Researcher: The target is a ParE-like toxin domain-containing protein from Cedecea sp. NFIX57: MPRTNVVEAVPGLTLASPAPPACLSKANRQVMAFREGAHNYCQLKDRRQKGVLKINVGPFWRLFSRNNGESWVLMTHERYDTERKKKR

The starting antibody Fv, with its heavy chain (HC) and light chain (LC) each numbered sequentially, is: VH: EVQLVQSGAEVKKPGESLKISCQAFGYSFTDYAIEWIRQMPGQGLEWIGLIYTGTSDTNYNENFKGQATLSADKSSSTAYLQWSSLKASDTAMYFCARVKFLGGPGRELDYWGQGTMVTVSS VL: DVVMTQTPLSLPVTPGEPASISCTSGQSLLNSFGITLLHWYLQKPGQSPKLLIYKASNRFSGVPDRFSGSGSGTDFTLKISRVEAEDVGVYFCSQSLRSTVTFGQGTKLEIK

A model of the two together, with the target as the first chain:
Amino acid sequence: MPRTNVVEAVPGLTLASPAPPACLSKANRQVMAFREGAHNYCQLKDRRQKGVLKINVGPFWRLFSRNNGESWVLMTHERYDTERKKKR
Amino acid sequence: EVQLVQSGAEVKKPGESLKISCQAFGYSFTDYAIEWIRQMPGQGLEWIGLIYTGTSDTNYNENFKGQATLSADKSSSTAYLQWSSLKASDTAMYFCARVKFLGGPGRELDYWGQGTMVTVSS
Amino acid sequence: DVVMTQTPLSLPVTPGEPASISCTSGQSLLNSFGITLLHWYLQKPGQSPKLLIYKASNRFSGVPDRFSGSGSGTDFTLKISRVEAEDVGVYFCSQSLRSTVTFGQGTKLEIK
């Protein structure tokens, strides 16, 4: 338990696995920016489902949403590559 | 019942600082952001900034950076607006209001505090 | 910042008659997900603003059905089908498309 680096996720953000506090802090800022209207996301093409979105959090982490940014999951870029290929 | 209760009216002199409280009742404080808005006498509404109460992350109207500071105390479910070096033109009613961020972009301000009148006179 | 313009600024109305308030934005308020980020608030005399209509056309909880919102893009309308004495106050439109929230100038609804 770090004595100085506790970071909580903003509402609507969950973690697929534990992330370093600095990474989670950056992810929080990205979700906040999205909610405030920033175009910090890529909309992924999907013939059957709109609202599949990605936000980069540095080179190694991704925020992923399947519901128009209503909620987000923070994951490694490797896990994201697997998840974006899954059919829903 | 959702309620935001603000601290009482204040009379200040130019150059003094201000700290207004906004205490939340009836909901989970960290599930919502708090936004701050002011209304100068006889005028419209001007957005000051917001704070995510769970993380203390903030965003400010560019016009008020360096003057306004937002903070939150999760243990007391209270948000604060601090304003440095008040001018007579800062005389206004100051409101806090909440916004729910679950469900994507929206930022409608569904419940407002009763307001705190701040009068700055020499 | 997105400029929000309301007309009229003053609206005297006889009780029982309809009222209509226009709000125009300097740019489209439709986001890329098809959500219109335009809201209406009512500030009754001596009170704080209260949410009336959100996302252009949705009535907030407890708002009477005589209030309706419509419009898209840059042009929006708030209608009151039959004005009652309790409806007096200042009506504001607001946009939340961008980080900086902006409001219209307000429309003061008064009983003649």
């Amino acid at each position: 338990m770090p004595r100085t680096n506790v970071v909580e996720a903003v509402p609507g953000l969950t973690l697929a696995s534990p992330a370093p506090p600095a990474c989670l802090s950056k992810a929080n800022r990205q979700v906040m920016a999205f909610r405030e209207g920033a175009h910090n996301y890529c909309q992924l093409k999907d013939r059957r489902q709109k609202g599949v979105l990605k936000i980069n959090v540095g080179p190694f982490w991704r925020l992923f949403s399947r519901n128009n940014g209503e909620s987000w999951v923070l994951m490694t870029h490797e896990r994201y590559d697997t998840e974006r290929k899954k059919k829903r | 019942e959702v309620q935001l209760v603000q601290s009482g009216a204040e009379v200040k002199k130019p150059g003094e600082s201000l700290k207004i409280s906004c205490q939340a009742f009836g909901y989970s404080f960290t599930d919502y952001a708090i936004e701050w808005i002011r209304q100068m006498p006889g005028q419209g509404l001007e957005w000051i900034g917001l704070i995510y109460t769970g993380t203390s992350d903030t965003n400010y109207n560019e016009n008020f950076k360096g003057q306004a500071t937002l903070s939150a105390d999760k243990s007391s479910s209270t948000a604060y607006l601090q304003w440095s070096s008040l001018k007579a033109s800062d005389t206004a009613m100051y409101f806090c209001a909440r916004v729910k961020f679950l469900g994507g972009p929206g930022r409608e301000l569904d419940y407002w505090g009763q307001g705190t009148m701040v009068t700055v006179s020499s | 910042d997105v400029v929000m313009t309301q007309t009229p600024l003053s609206l005297p109305v006889t009780p029982g008659e309809p009222a209509s308030i226009s709000c125009t934005s300097g740019q489209s308020l439709l986001n890329s997900f098809g959500i219109t980020l335009l809201h209406w608030y009512l500030q009754k005399p001596g009170q704080s603003p209260k949410l009336l209509i959100y996302k252009a056309s949705n009535r907030f909880s407890g708002v009477p059905d005589r209030f309706s919102g419509s419009g898209s893009g840059t042009d929006f309308t708030l209608k009151i089908s039959r004005v009652e004495a309790e409806d007096v106050g200042v009506y504001f439109c607001s946009q939340s498309l961008r980080s900086t929230v902006t409001f219209g100038q307000g429309t003061k609804l008064e009983i003649k």

Modeller: Every structure and every effect on binding here comes from computation, not experiment.

Researcher: What consequence do HC D57Y and HC F101V have for binding?

Modeller: Predicted binding becomes weaker. Neither the starting design nor this variant settles into a reliable pose, so contacts cannot explain the difference. The starting design remains the current lead.

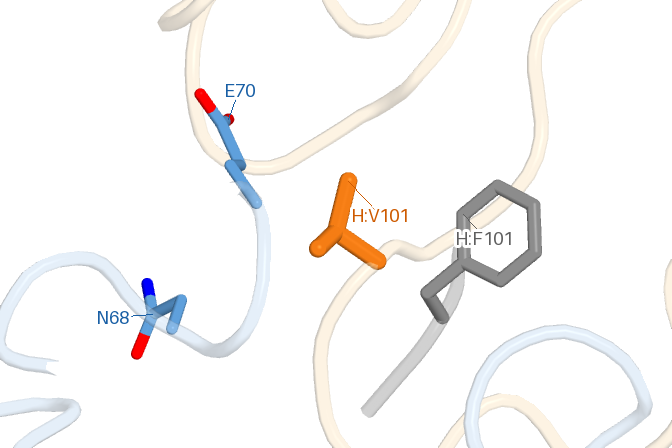
HC F101V near target Asn68 and Glu70, with the old side chain in gray overlaid on the new pose, the new one in orange and target residues in blue. Throughout, dashed lines are the polar contacts of just the one model drawn; some don't hold up in repeat predictions, and the text doesn't count them.

Researcher: What is the expected effect of HC Y52F and N59H with LC S32A and L97P?

Modeller: They are expected to diminish binding. The first three replacements remove or alter hydrogen-bonding groups, and proline constrains CDR-L3, but the placement on the target is still too uncertain to identify a cause. None is kept.

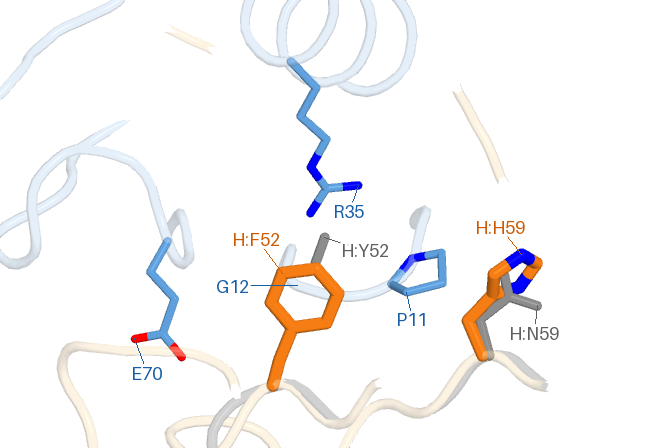
HC Y52F and N59H near target Pro11, Gly12, Arg35 and Glu70.

Researcher: What would you anticipate from HC D57E and T58I with LC S96Q and S99R?

Modeller: A predicted improvement, and a credible pose emerges. HC Glu57 in CDR-H2 rests against the target's helical Met32, while LC Arg99 in CDR-L3 lies against target Glu36 and forms a salt bridge with it. HC Ile58 and LC Gln96 make no lasting contact. The longer side chains at 57 and 99 plausibly reach the helix better, though no replacement is isolated. All four enter the current lead.

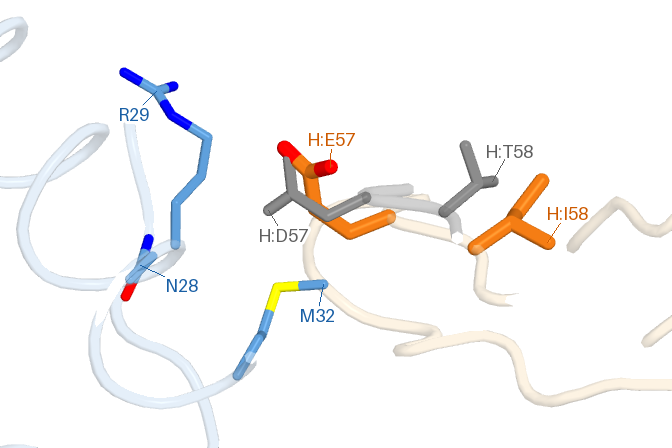
HC D57E and T58I beside target Asn28, Arg29 and Met32.

Researcher: What does HC F101W do to binding?

Modeller: Binding becomes weaker in the prediction. HC Phe101 in CDR-H3 lies against target Pro11 and Arg35, and tryptophan touches the same pair. The larger ring may fit less comfortably, but the contacts don't show why. Phenylalanine stays.

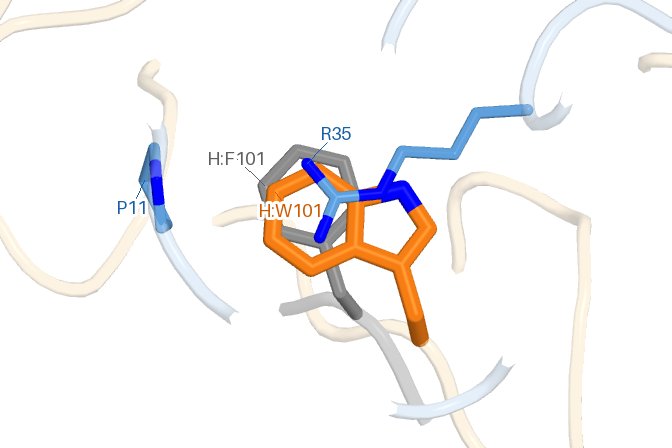
HC F101W with target Pro11 and Arg35.

Researcher: What effect is expected from HC T55S?

Modeller: It is expected to enhance binding. HC Thr55 in CDR-H2 presses on target Val10, whereas serine only brushes target Val7, Glu8, Val10 and Asn28. HC Thr30 gains contact with target Val7, although the salt bridge from HC Lys74 to target Glu8 and the hydrogen bond from LC Ser32 to target Tyr41 disappear. Removing a methyl group may let the loop settle more easily. HC Ser55 joins the current lead.

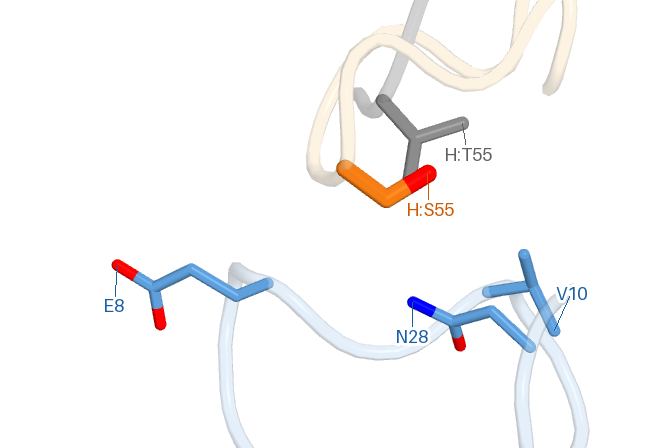
HC T55S with target Glu8, Val10 and Asn28.

Researcher: What outcome would you anticipate for HC G54D with LC R99S?

Modeller: A large predicted decline, with no dependable pose. HC Gly54 sits just beside target Val7 and Glu8, so aspartate could add both crowding and charge repulsion. Serine at LC 99 also cannot form the salt bridge to target Glu36. Either could be responsible, and both are dropped.

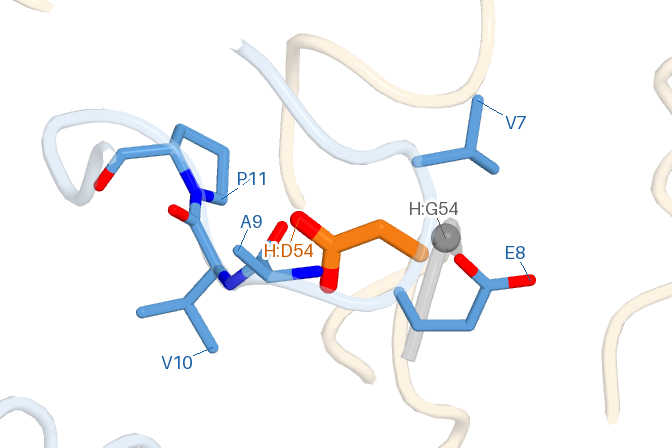
HC G54D overlaid on the earlier pose, beside the target stretch from Val7 to Pro11.

Researcher: What consequence does LC N58D have?

Modeller: Predicted binding becomes much weaker, and the pose turns uncertain. LC Asn58 in CDR-L2 has no stable contact with the target, so the contacts don't explain this. The added negative charge may act indirectly. The current lead is unchanged.

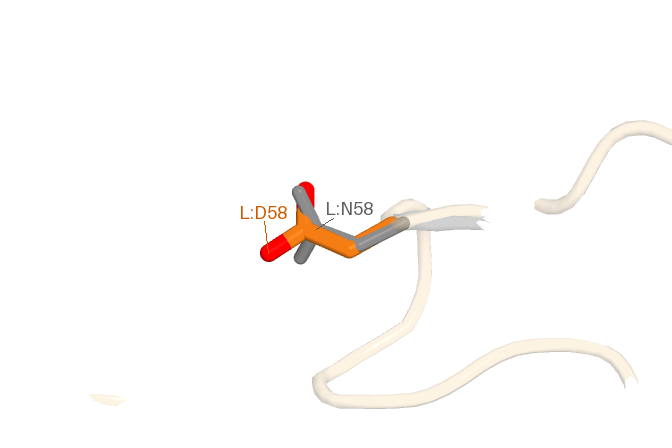
LC N58D overlaid on the earlier pose, with no target residue close enough to draw.

Researcher: What is the expected effect of HC Y32W, G54S and N59H?

Modeller: They are expected to diminish binding sharply, leaving no reliable pose. In the current lead, HC Tyr32 in CDR-H1 grazes target Pro11, HC Gly54 skirts target Val7 and Glu8, and HC Asn59 hydrogen-bonds to target Glu36. Added bulk or a disturbed hydrogen bond could be the cause. None is carried forward.

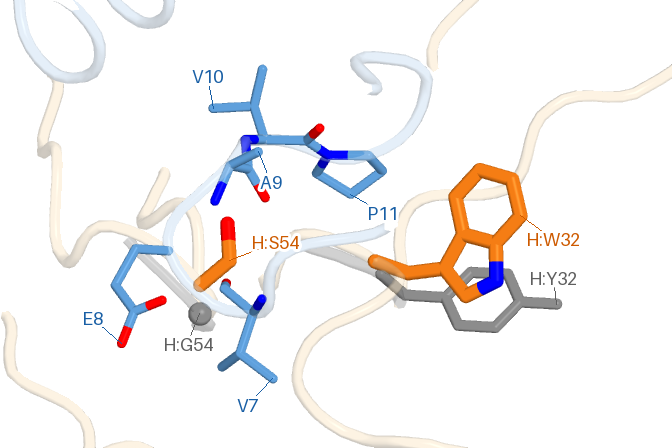
HC Y32W and G54S overlaid on the earlier pose, near the target stretch from Val7 to Pro11.

Researcher: And if you tried HC Y32F with LC R99S?

Modeller: I would anticipate a steep decline, and the modelled pose becomes unreliable. HC 32 loses only a hydroxyl near target Pro11, while LC 99 loses the long, charged side chain that meets target Glu36. The second looks more disruptive, but that is an inference. The pair is set aside.

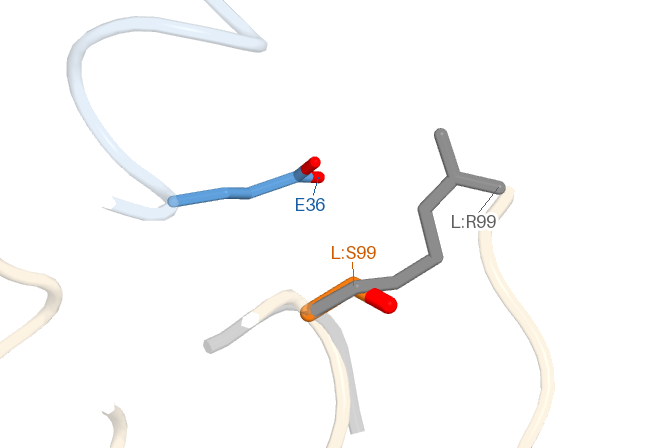
LC R99S with target Glu36.

Researcher: What happens to binding with HC E57D and G106N plus LC R98G and R99S?

Modeller: It is predicted to weaken, and the binder adopts a different pose. HC 57 leaves target Met32 for Pro11 and Gly12, hydrogen-bonding to the Gly12 backbone. HC Asn106 grazes target Arg35 to Gly37, where glycine had no regular contact. LC 98 goes from brushing target Glu36 and Gly37 to a backbone hydrogen bond with Glu36, while LC Ser99 loses the salt bridge and just reaches target Met32. The new bonds apparently don't make up for the old arrangement, so the current lead stands.

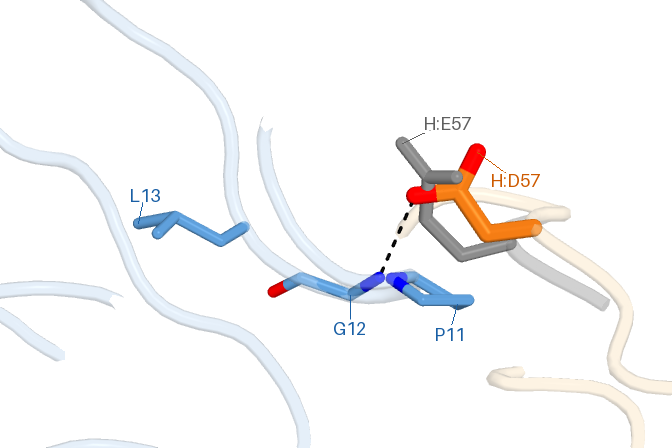
HC E57D with target Pro11, Gly12 and Leu13, the old binder overlaid on the new pose.

Researcher: What do you expect from HC Y32L and G104N with LC F33Y and R99H?

Modeller: They are expected to diminish binding greatly, and no convincing pose remains. LC Phe33 in CDR-L1 normally nestles among target Phe34, Tyr41, Leu53 and Asn68, a largely hydrophobic patch that may not welcome a hydroxyl. Histidine at LC 99 is shorter and mostly uncharged, a less likely partner for target Glu36. The HC replacements alter light contacts, at 32 with target Pro11 and at 104 with target Gly69 and Glu70. Their effects can't be separated, and all are dropped.

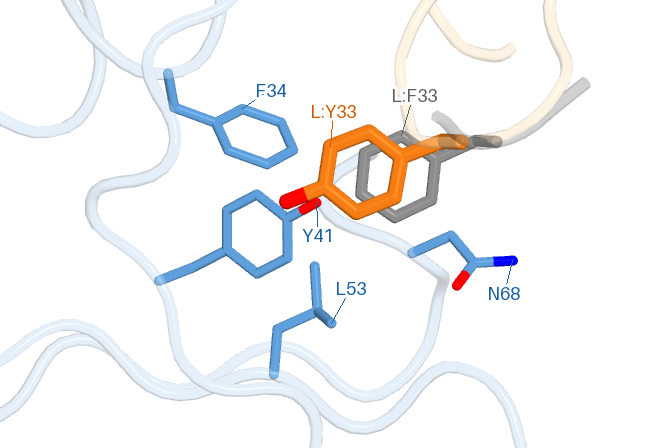
LC F33Y overlaid on the earlier pose, among target Phe34, Tyr41, Leu53 and Asn68.

Researcher: What would you anticipate from HC G54F, S55K, E57Y and G104S?

Modeller: A large decline in predicted binding, without a trustworthy pose. HC Gly54 and Ser55 lie close to the target loop around Val7 and Glu8, HC Glu57 rests on target Met32, and HC Gly104 borders target Gly69 and Glu70. Every replacement adds bulk, so crowding is plausible, though I can't say where. None is kept.

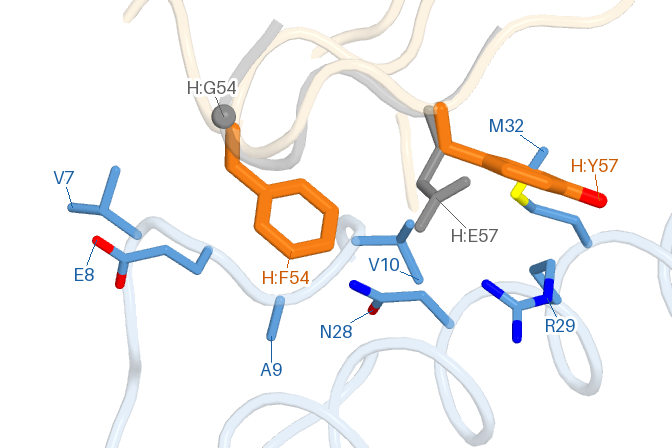
HC E57Y and G54F overlaid on the earlier pose, near target Val7 to Val10, Asn28, Arg29 and Met32.

Researcher: What consequence do LC S32W and F33Y have?

Modeller: Modelled binding becomes much weaker. LC Trp32 lies against target His39 and Tyr41, where serine only grazed Tyr41. LC Tyr33, however, keeps just target Phe34 and Tyr41, losing Leu53 and Asn68. HC Lys74 regains its salt bridge to target Glu8, and HC Thr30 leaves target Val7. The hydroxyl or the bulky neighbour may keep the ring at LC 33 from seating fully. Both replacements are discarded.

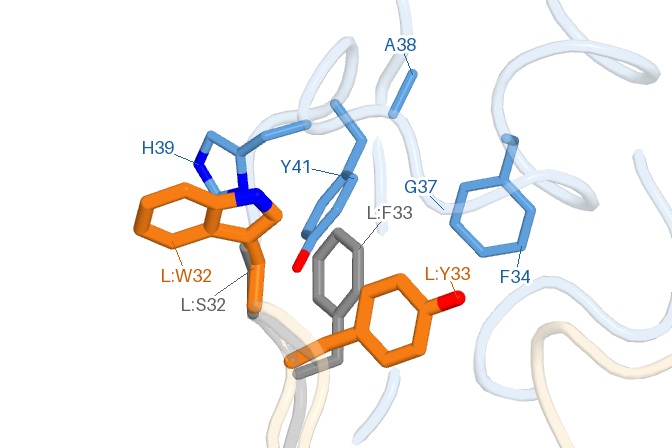
LC F33Y and S32W near target Phe34, His39 and Tyr41, the old binder overlaid on the new pose.

Researcher: What is the expected effect of HC S55D?

Modeller: It is expected to diminish binding severely, and the pose is no longer dependable. Aspartate puts a negative charge where serine brushes target Glu8 and the hydrophobic Val7 and Val10. Taken with the threonine result, this suggests that the spot suits a small, neutral side chain. Serine stays.

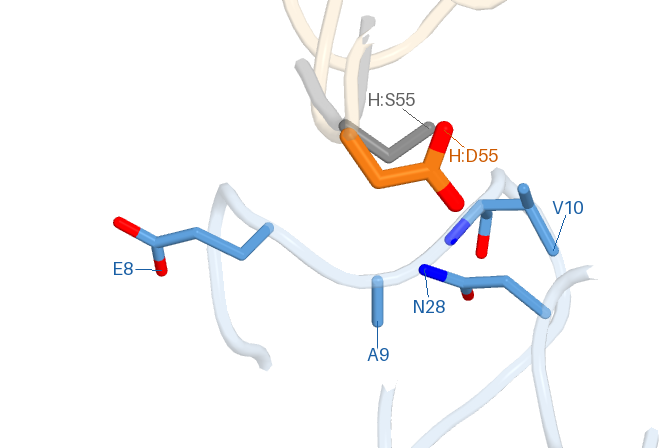
HC S55D overlaid on the earlier pose, near target Glu8, Ala9, Val10 and Asn28.

Researcher: What if you tried HC G104Y with LC R98K and R99K?

Modeller: I would expect a major decline, with no clear pose. Tyrosine puts a large ring where HC Gly104 passes close to target Gly69 and Glu70. The lysines keep the positive charges near target Glu36 but change their reach and hydrogen bonding. Crowding at HC 104 is a reasonable guess, though it isn't isolated. The current lead stays as it is.

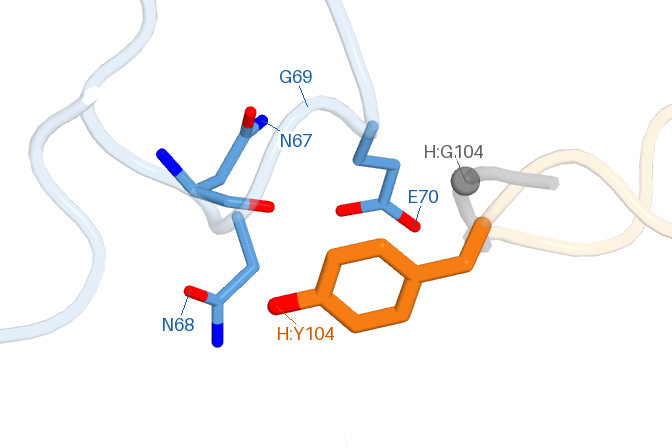
HC G104Y overlaid on the earlier pose, beside target Asn67 to Glu70.

Researcher: What consequence does HC E108Y with LC N58D have?

Modeller: Predicted binding becomes stronger. Neither position holds a contact with the target before or after. Elsewhere, CDR-H3 gains backbone-to-backbone hydrogen bonds, from HC Gly103 to target Glu70 and from HC Gly106 to target Arg35. HC Lys74 recovers its salt bridge to target Glu8, while HC Thr30 loses target Val7.

LC N58D alone is strongly unfavorable in the same background, so HC E108Y makes the difference here, perhaps by offsetting the added charge or reshaping CDR-H3. Its effect without LC N58D is unknown. Both enter the current lead.

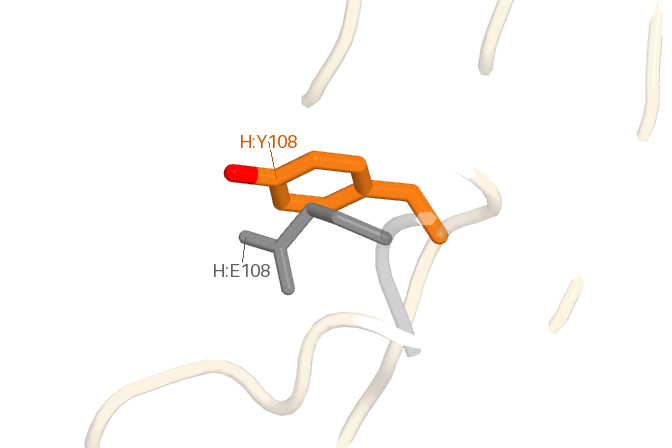
HC E108Y, with no target residue close enough to draw.

Researcher: What is the expected effect of HC G106L with LC L37Q and R99K?

Modeller: They are expected to enhance binding. LC Lys99 still lies against target Glu36, but without the salt bridge. HC Leu106 gives up glycine's backbone bond to target Arg35, and LC 37 has no lasting target contact either way. HC Gly104 gains a backbone-to-backbone hydrogen bond with target Asn68 as HC Gly103 loses its bond to target Glu70. HC Phe101 settles onto target Pro11, and HC Lys74 trades target Glu8 for contact with Val7. A better-seated CDR-H3 may explain the gain, though no single replacement can be credited. All three are carried forward.

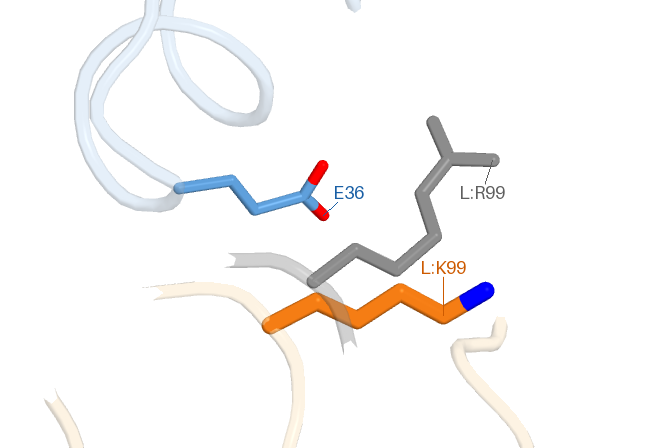
LC R99K with target Glu36.

Researcher: What outcome would you anticipate for LC F33I?

Modeller: A predicted decline. Isoleucine retains target Phe34, Tyr41 and Leu53 but loses Asn68. HC Asn59 gains packing against target Glu36, HC Lys74 swings from target Val7 back to the Glu8 salt bridge, and HC Phe101 loses target Pro11. A flat aromatic ring seems to fill this patch better than a shorter, branched chain. Phenylalanine stays.

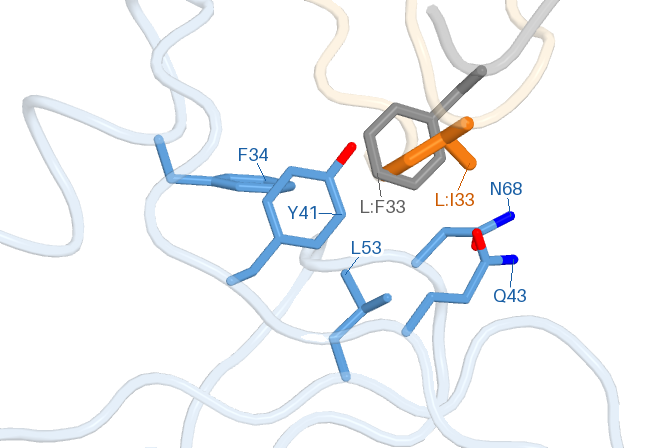
LC F33I with target Phe34, Tyr41, Gln43, Leu53 and Asn68.

Researcher: Which design is best overall?

Modeller: The one carrying HC T55S, D57E, T58I, G106L and E108Y with LC L37Q, N58D, S96Q and S99K. It has a confidently modelled interface and far better predicted binding than the start: VH: EVQLVQSGAEVKKPGESLKISCQAFGYSFTDYAIEWIRQMPGQGLEWIGLIYTGSSEINYNENFKGQATLSADKSSSTAYLQWSSLKASDTAMYFCARVKFLGGPLRYLDYWGQGTMVTVSS VL: DVVMTQTPLSLPVTPGEPASISCTSGQSLLNSFGITQLHWYLQKPGQSPKLLIYKASDRFSGVPDRFSGSGSGTDFTLKISRVEAEDVGVYFCSQQLRKTVTFGQGTKLEIK

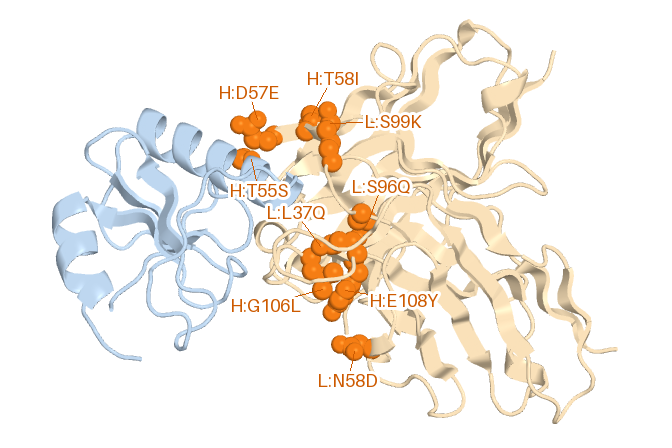
The whole final complex, with the target in pale blue, the binder in pale orange and side chains that differ from the start as orange spheres.

Researcher: What does this target want from a binder?

Modeller: The predictions favor ring-shaped side chains on its hydrophobic surfaces. LC Phe33 covers target Phe34, Tyr41, Leu53 and Asn68, and HC Phe101 meets target Pro11 and Arg35. HC Tyr52 lies on target Val10, Pro11 and Met32, and HC Pro105 on target Phe34 and Arg35.

Along the target helix, they favor the reach of HC Glu57 to Met32, a hydrogen bond from HC Asn59 to Glu36, and a long, basic residue at LC 99 against Glu36, though a salt bridge is not essential. Beside the target loops, they favor small residues: HC Ser55 and, on evidence from combined replacements only, HC Gly54 and Gly104, whose backbone bonds to target Asn68. HC Thr30 and the framework residue HC Lys74 cover target Val7.

They disfavor aspartate at HC 55, tryptophan at HC 101, isoleucine at LC 33, and LC Asp58 without HC Tyr108. Variants with tyrosine at LC 33 or a substitute for HC Tyr32 also fare poorly, although always alongside other changes.